Ranked variants of a minibinder against a Neisseria YadA-like domain protein

Target, a YadA-like domain protein from Neisseria: MAGVNNVVGVVSVGQGAAGSDASVETRQIQNVAAGVVSATSTDAINGSQLYHTNQAILNGVNGNLANLGARIGQVEDAANAGTAAAMAMAGLPQAYLPGKSMMAVGGSVYRGESGYAIGYSTISDGGNWIIKGTATGNSRGHYGATAAVGYQW

Starting minibinder, 92 residues: SHHHLHKFVINRTVEITDKNGKKKTYNYAIVIIYEDDEDFSEEEKELIAELEELAVELLTALANGDYDAFEATFLEIIAVMAELLALEAARQ

The two are predicted to dock like this:
Amino acid sequence: MAGVNNVVGVVSVGQGAAGSDASVETRQIQNVAAGVVSATSTDAINGSQLYHTNQAILNGVNGNLANLGARIGQVEDAANAGTAAAMAMAGLPQAYLPGKSMMAVGGSVYRGESGYAIGYSTISDGGNWIIKGTATGNSRGHYGATAAVGYQW
Amino acid sequence: SHHHLHKFVINRTVEITDKNGKKKTYNYAIVIIYEDDEDFSEEEKELIAELEELAVELLTALANGDYDAFEATFLEIIAVMAELLALEAARQ
Repeated sequence: MAGVNNVVGVVSVGQGAAGSDASVETRQIQNVAAGVVSATSTDAINGSQLYHTNQAILNGVNGNLANLGARIGQVEDAANAGTAAAMAMAGLPQAYLPGKSMMAVGGSVYRGESGYAIGYSTISDGGNWIIKGTATGNSRGHYGATAAVGYQW
Repeated sequence: SHHHLHKFVINRTVEITDKNGKKKTYNYAIVIIYEDDEDFSEEEKELIAELEELAVELLTALANGDYDAFEATFLEIIAVMAELLALEAARQ
């Protein structure tokens, strides 16, 4: 901190009894020009500089809080839409008979968001191999796809 | 209040006669997962019936190897499902 290690005296602008703050008479220092604000400045800072700094900080914090609030809402909506898409996909049935295929369409609603899914599955003639593919979408315009191969015995 | 998840399922086996007169058997399923306990409205029931008709149309296109009809019907199924889910979401 500038000036801390080189104090050689004081300027007293008021008057008071030593060791008592109740009887201190004080004076304002008026008409002070704006000082240099820097890490090395030893200038006096006037009240308008403090006011401006306080207002700039408050405006910046309030703006950042509003932006964060809006972003949190967007993330929540996207998360719910993603959950809806996953629910629709997880709810699809698949083919269950050897040599047969199934087309399945699913939809879901979760906390006001919608998910869609379509699936196609098939079982080999011998009944041991299962192949399925799914595609999904949601009310936020996000998409996904899966492919899976199963073997059963 | 906790809402329970509900699952509505249609699962059908249908016989489709292709353009050559051959009969083919297919399965289709329609699944709707939703949070509220209310019965589907008449509008929603009509959309569900439309999805069943479109599923048969899609499988007919598949049986005929008509990929243009298949694609058009697929997109229509997505549009009808989106409409149904918008109605269901508005009720929550």

The site centred on a target β-strand running from K100 to Y110, flanked by a second strand carrying S114, Y116, I118 and Y120, and by M87, G91 and P93 from a helix and loop. The binder's second strand paired with the central target strand through backbone hydrogen bonds from binder N27, A29, V31 and I33, while its two helices laid side chains across the sheet. All structures and changes in binding described here came from computation, not experiment.

The mutant I32K+L58Y was predicted to bind worse than the starting design. Binder I32, on the pairing strand, had only grazed target G107, and L58, in the first helix, had rested on target M103. The mutant could not be placed reliably, so neither the new charge nor the larger ring could be singled out.

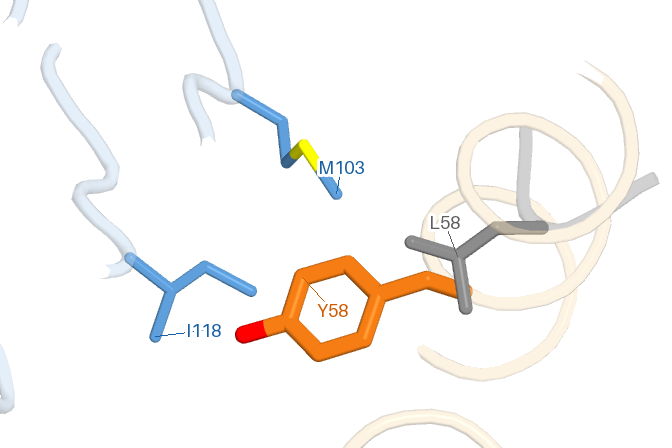
Binder L58Y near target M103 and I118, with the old side chain gray, the new one orange and target residues blue. These views use one predicted model apiece and draw its polar contacts as dashes; the description keeps to bonds found in a majority of the models.

F74L+L85T, both in the second helix, was predicted to bind better and became the current lead. Leucine at 74 kept the phenylalanine's contact with target I118. Threonine at 85 stayed on target G107 and V109, gave up S108 and Y116, and hydrogen-bonded to S114, while binder A89 picked up target G112. This pair alone could not show which mutation helped.

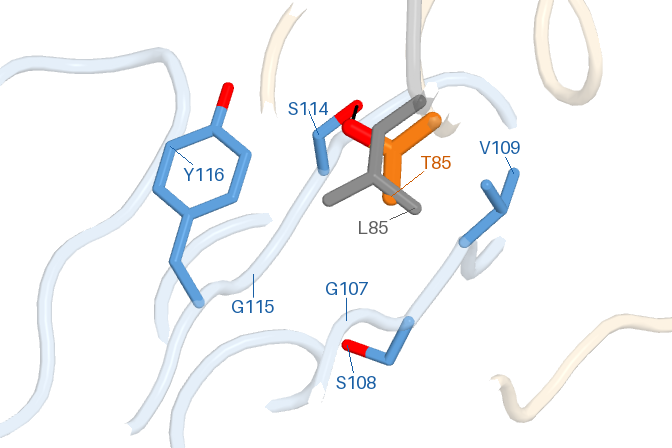
Binder L85T among target G107, S108, V109, S114 and Y116.

Adding I77L+M81N made predicted binding worse. Binder position 77 still touched target V105, but M81 had spread over target V105, G106, G107 and Y116, whereas asparagine offered only a hydrogen bond to the G106 backbone. Binder K7 also lost its hydrogen bond to target G91, and L74 left target I118. Glycines leave a hollow in a sheet's surface that methionine probably filled better, though neither mutation was tested alone.

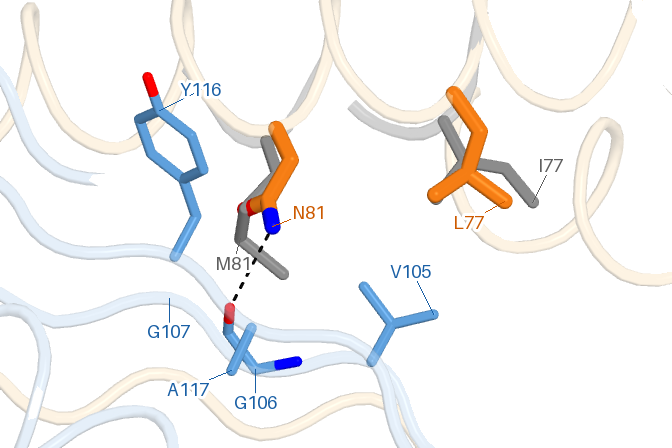
Binder I77L+M81N beside target V105, G106, G107 and Y116.

With T85A, the design was predicted to bind far worse than the current lead. No dependable bound arrangement emerged. Alanine has neither the hydroxyl that bonded to target S114 nor much bulk to cover G107 and V109, which suggested that this position needed a more substantial side chain.

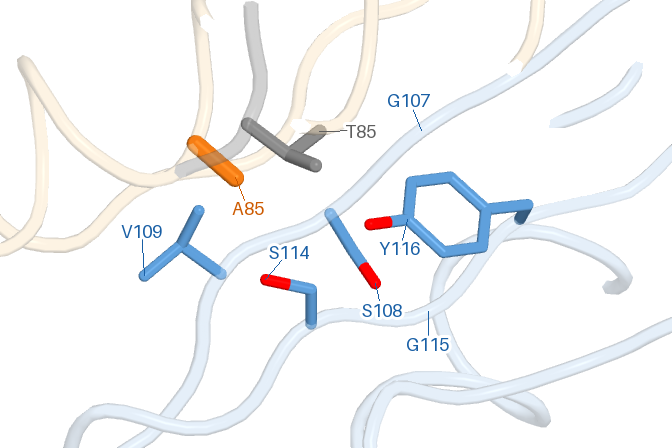
Binder T85A with target G107, V109 and S114.

T85L, which restored the starting residue, was predicted to bind better, and the current lead now carried F74L alone. Leucine gave up the hydrogen bond but lay against target G107, S108, V109 and S114. Binder I78 gained target Y116 and I118, while binder A82 and A89 lost target Y116 and G112, respectively. The order of leucine, threonine, then alanine suggested that nonpolar coverage mattered most here. The result also isolated F74L as an improvement on the start, perhaps because the smaller side chain let the helix settle more comfortably.

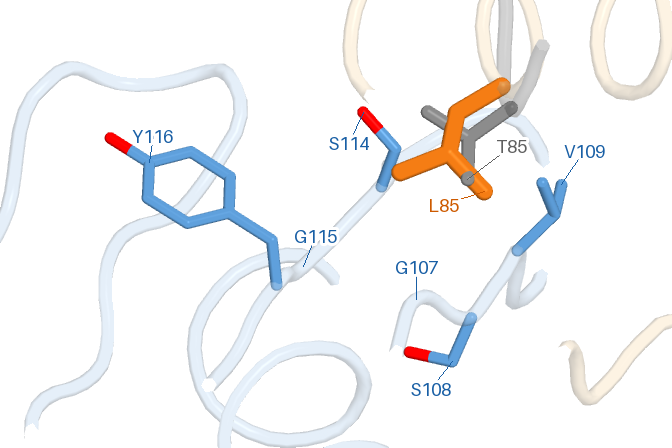
Binder T85L with target G107, S108, V109 and S114.

Predicted binding was worse for Y28M. On the pairing strand, the tyrosine had only brushed target M103, and methionine reached target V105. Binder A89 regained target G112, but binder K7 came off target G91, M81 came off target G106, and E35 lost its hydrogen bond to target R111. Those scattered losses may have outweighed the gains.

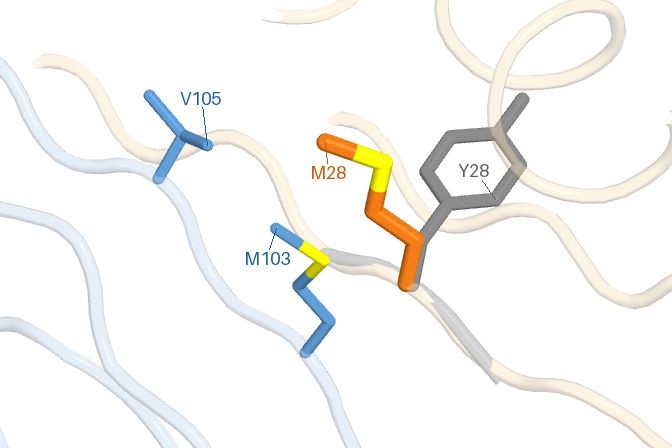
Binder Y28M near target M103 and V105.

I30W was expected to bind far worse. Binder I30 had sat against target V105 from the middle of the pairing strand, and the tryptophan version had no trustworthy docked structure. The large indole probably did not fit where the strands had to lie close together.

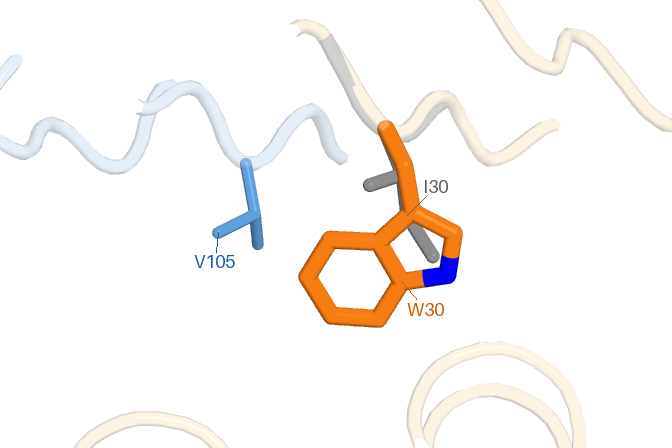
Binder I30W next to target V105.

For N27P+E71R, the prediction was much worse binding. Proline still touched target M102 but lost the backbone hydrogen bond that N27 had made with target M103, and binder I78 slipped off target I118. Position 71, in the second helix, had no stable target contact before or after. Proline lacks an amide hydrogen and suits strands poorly, making it the likelier cause, although the two mutations were not separated.

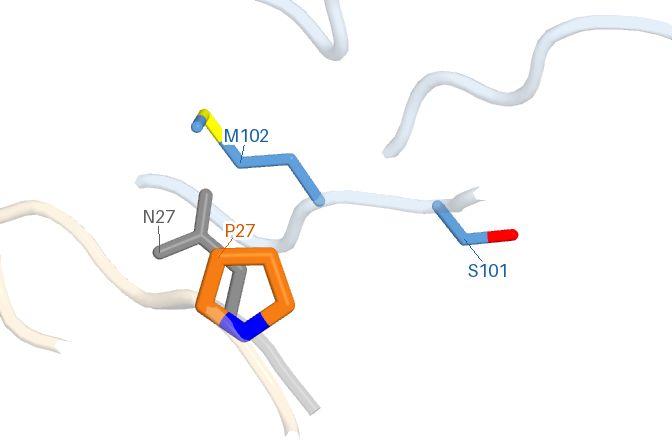
Binder N27P beside target S101 and M102.

H3N+I33E was also predicted to bind far worse. The contacts did not explain it: binder loop position 3 never engaged the target steadily, and glutamate at 33 kept both the packing against target M87 and S108 and the backbone bonds to G107 and V109. Binder A89 even gained target G112. One possibility was the cost of partly burying a charge against methionine, but I33E was not tested alone.

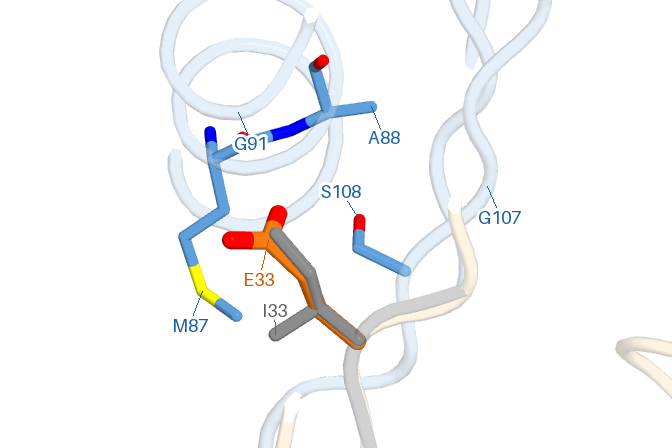
Binder I33E with target M87, G107 and S108.

The conservative mutation E35D worsened predicted binding. From the loop after the pairing strand, glutamate had leaned on target Y110 and hydrogen-bonded to the backbone of R111. Aspartate held neither contact. It has the same charge but is one methylene shorter, so reach was probably what counted.

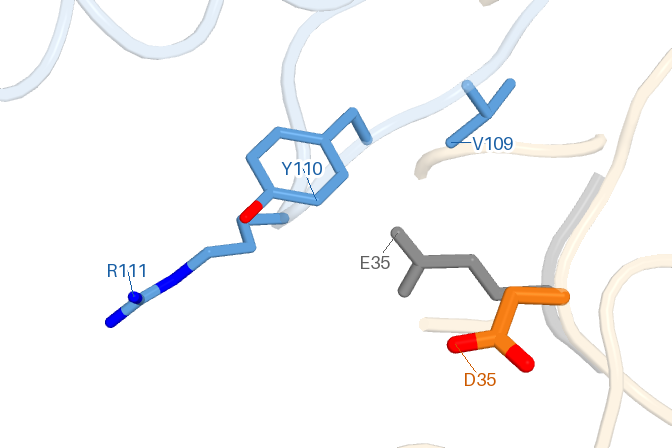
Binder E35D near target V109, Y110 and R111.

A29V was computed to bind far worse than the current lead. The binder's alanine had nestled against target P93 and A104 while its backbone paired with target M103 and V105. With valine, the complex could not be modelled with confidence, which suggested that there was no room for two more methyl groups.

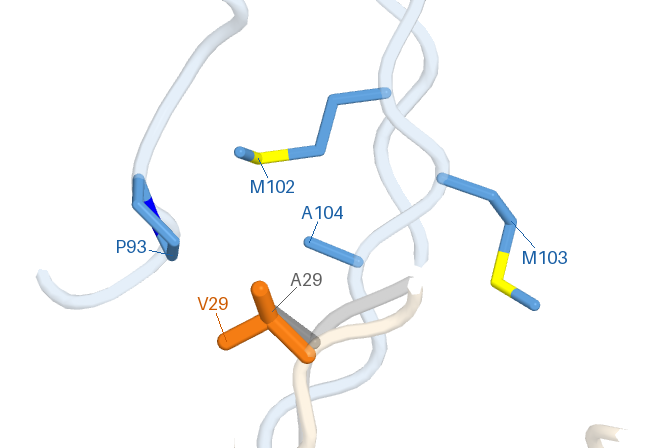
Binder A29V among target P93, M102, M103 and A104.

With I78F, in the second helix, predicted binding got worse. Phenylalanine touched target Y116 and I118 just as isoleucine had, but farther along, binder A89 lost target V109. The ring may have nudged the helix outward without finding a new partner.

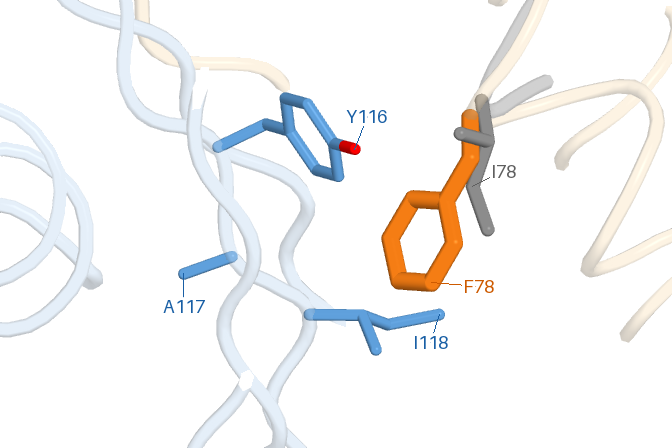
Binder I78F beside target Y116 and I118.

L58H was predicted to bind better and joined F74L in the current lead. Histidine kept leucine's contact with target M103 and also reached target Y120, both packing against it and hydrogen-bonding to it. Binder F70 gained target Y120 too, although I78 lost target I118. A compact polar ring seemed well matched to the tyrosine's ring and hydroxyl. The earlier L58Y was no clean comparison, because it came with I32K.

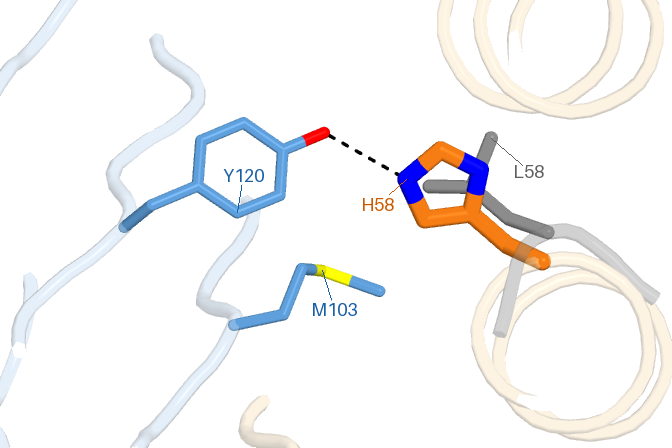
Binder L58H with target M103 and Y120.

Against that lead, V31W was predicted to bind worse. Tryptophan kept the backbone bonds to target V105 and G107 and the contact with P93, and added target G91 and G106. The contacts therefore did not account for the drop, though crowding between the target's strand and helix was a possibility.

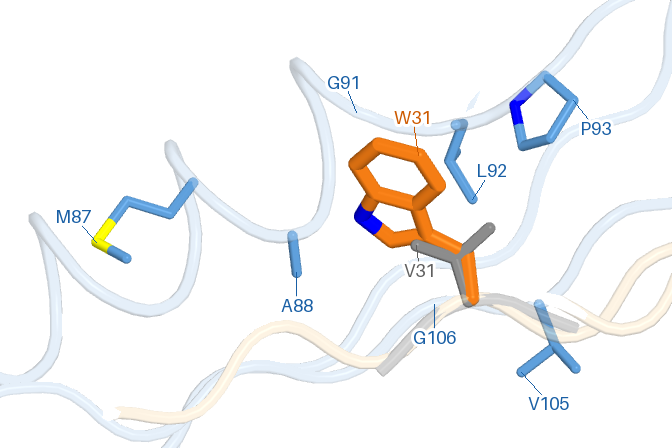
Binder V31W among target G91, P93, V105 and G106.

I32L left predicted binding about the same and was not carried forward. Leucine settled against target G107, which isoleucine had only skimmed, but the closer contact brought no evident benefit.

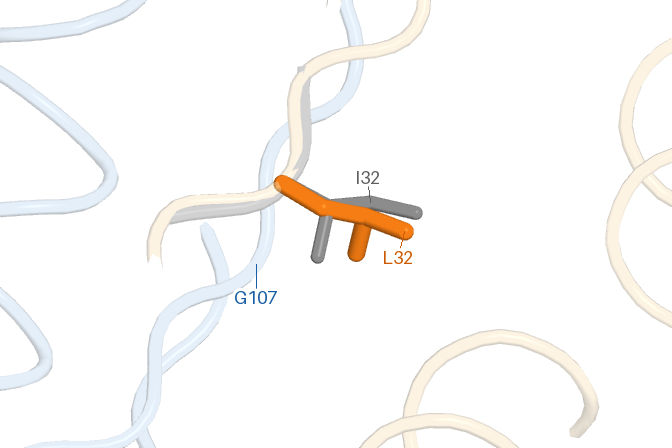
Binder I32L next to target G107.

The best design overall was L58H+F74L, which had a confidently modelled interface and was predicted to bind far better than the start.

Its sequence: SHHHLHKFVINRTVEITDKNGKKKTYNYAIVIIYEDDEDFSEEEKELIAELEELAVEHLTALANGDYDAFEATLLEIIAVMAELLALEAARQ

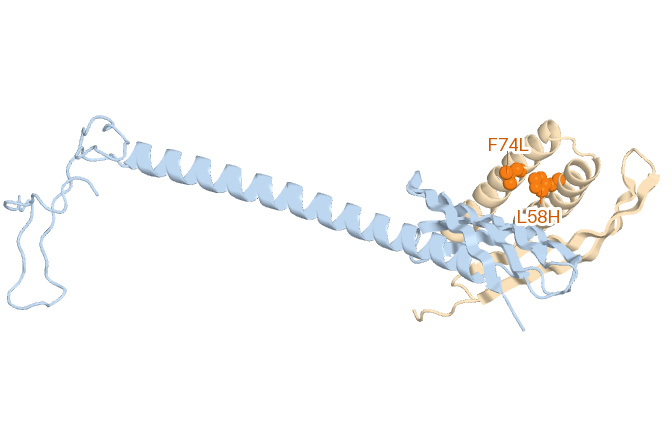
The whole final complex, with the target pale blue, the binder pale orange and the side chains changed by L58H+F74L as orange spheres.

For this target, the predictions favored a binder strand paired along target M103 to V109 through the backbones of binder 27, 29, 31 and 33. The preferred side chains were a tiny one at 29, medium aliphatics from 30 to 33, tyrosine over methionine at 28, and a glutamate at 35 long enough to reach target Y110 and R111. From the helices, they favored histidine at 58 against target M103 and Y120, leucine at 74 on target I118, and nonpolar cover of the sheet from binder I77, I78, M81 and L85. They disfavored extra bulk at 29, 30, 31 and 78 and shorter side chains at 35 and 85. With less certainty, since these came in double mutants, they also argued against proline at 27, charge at 32 or 33, and a short polar residue at 81.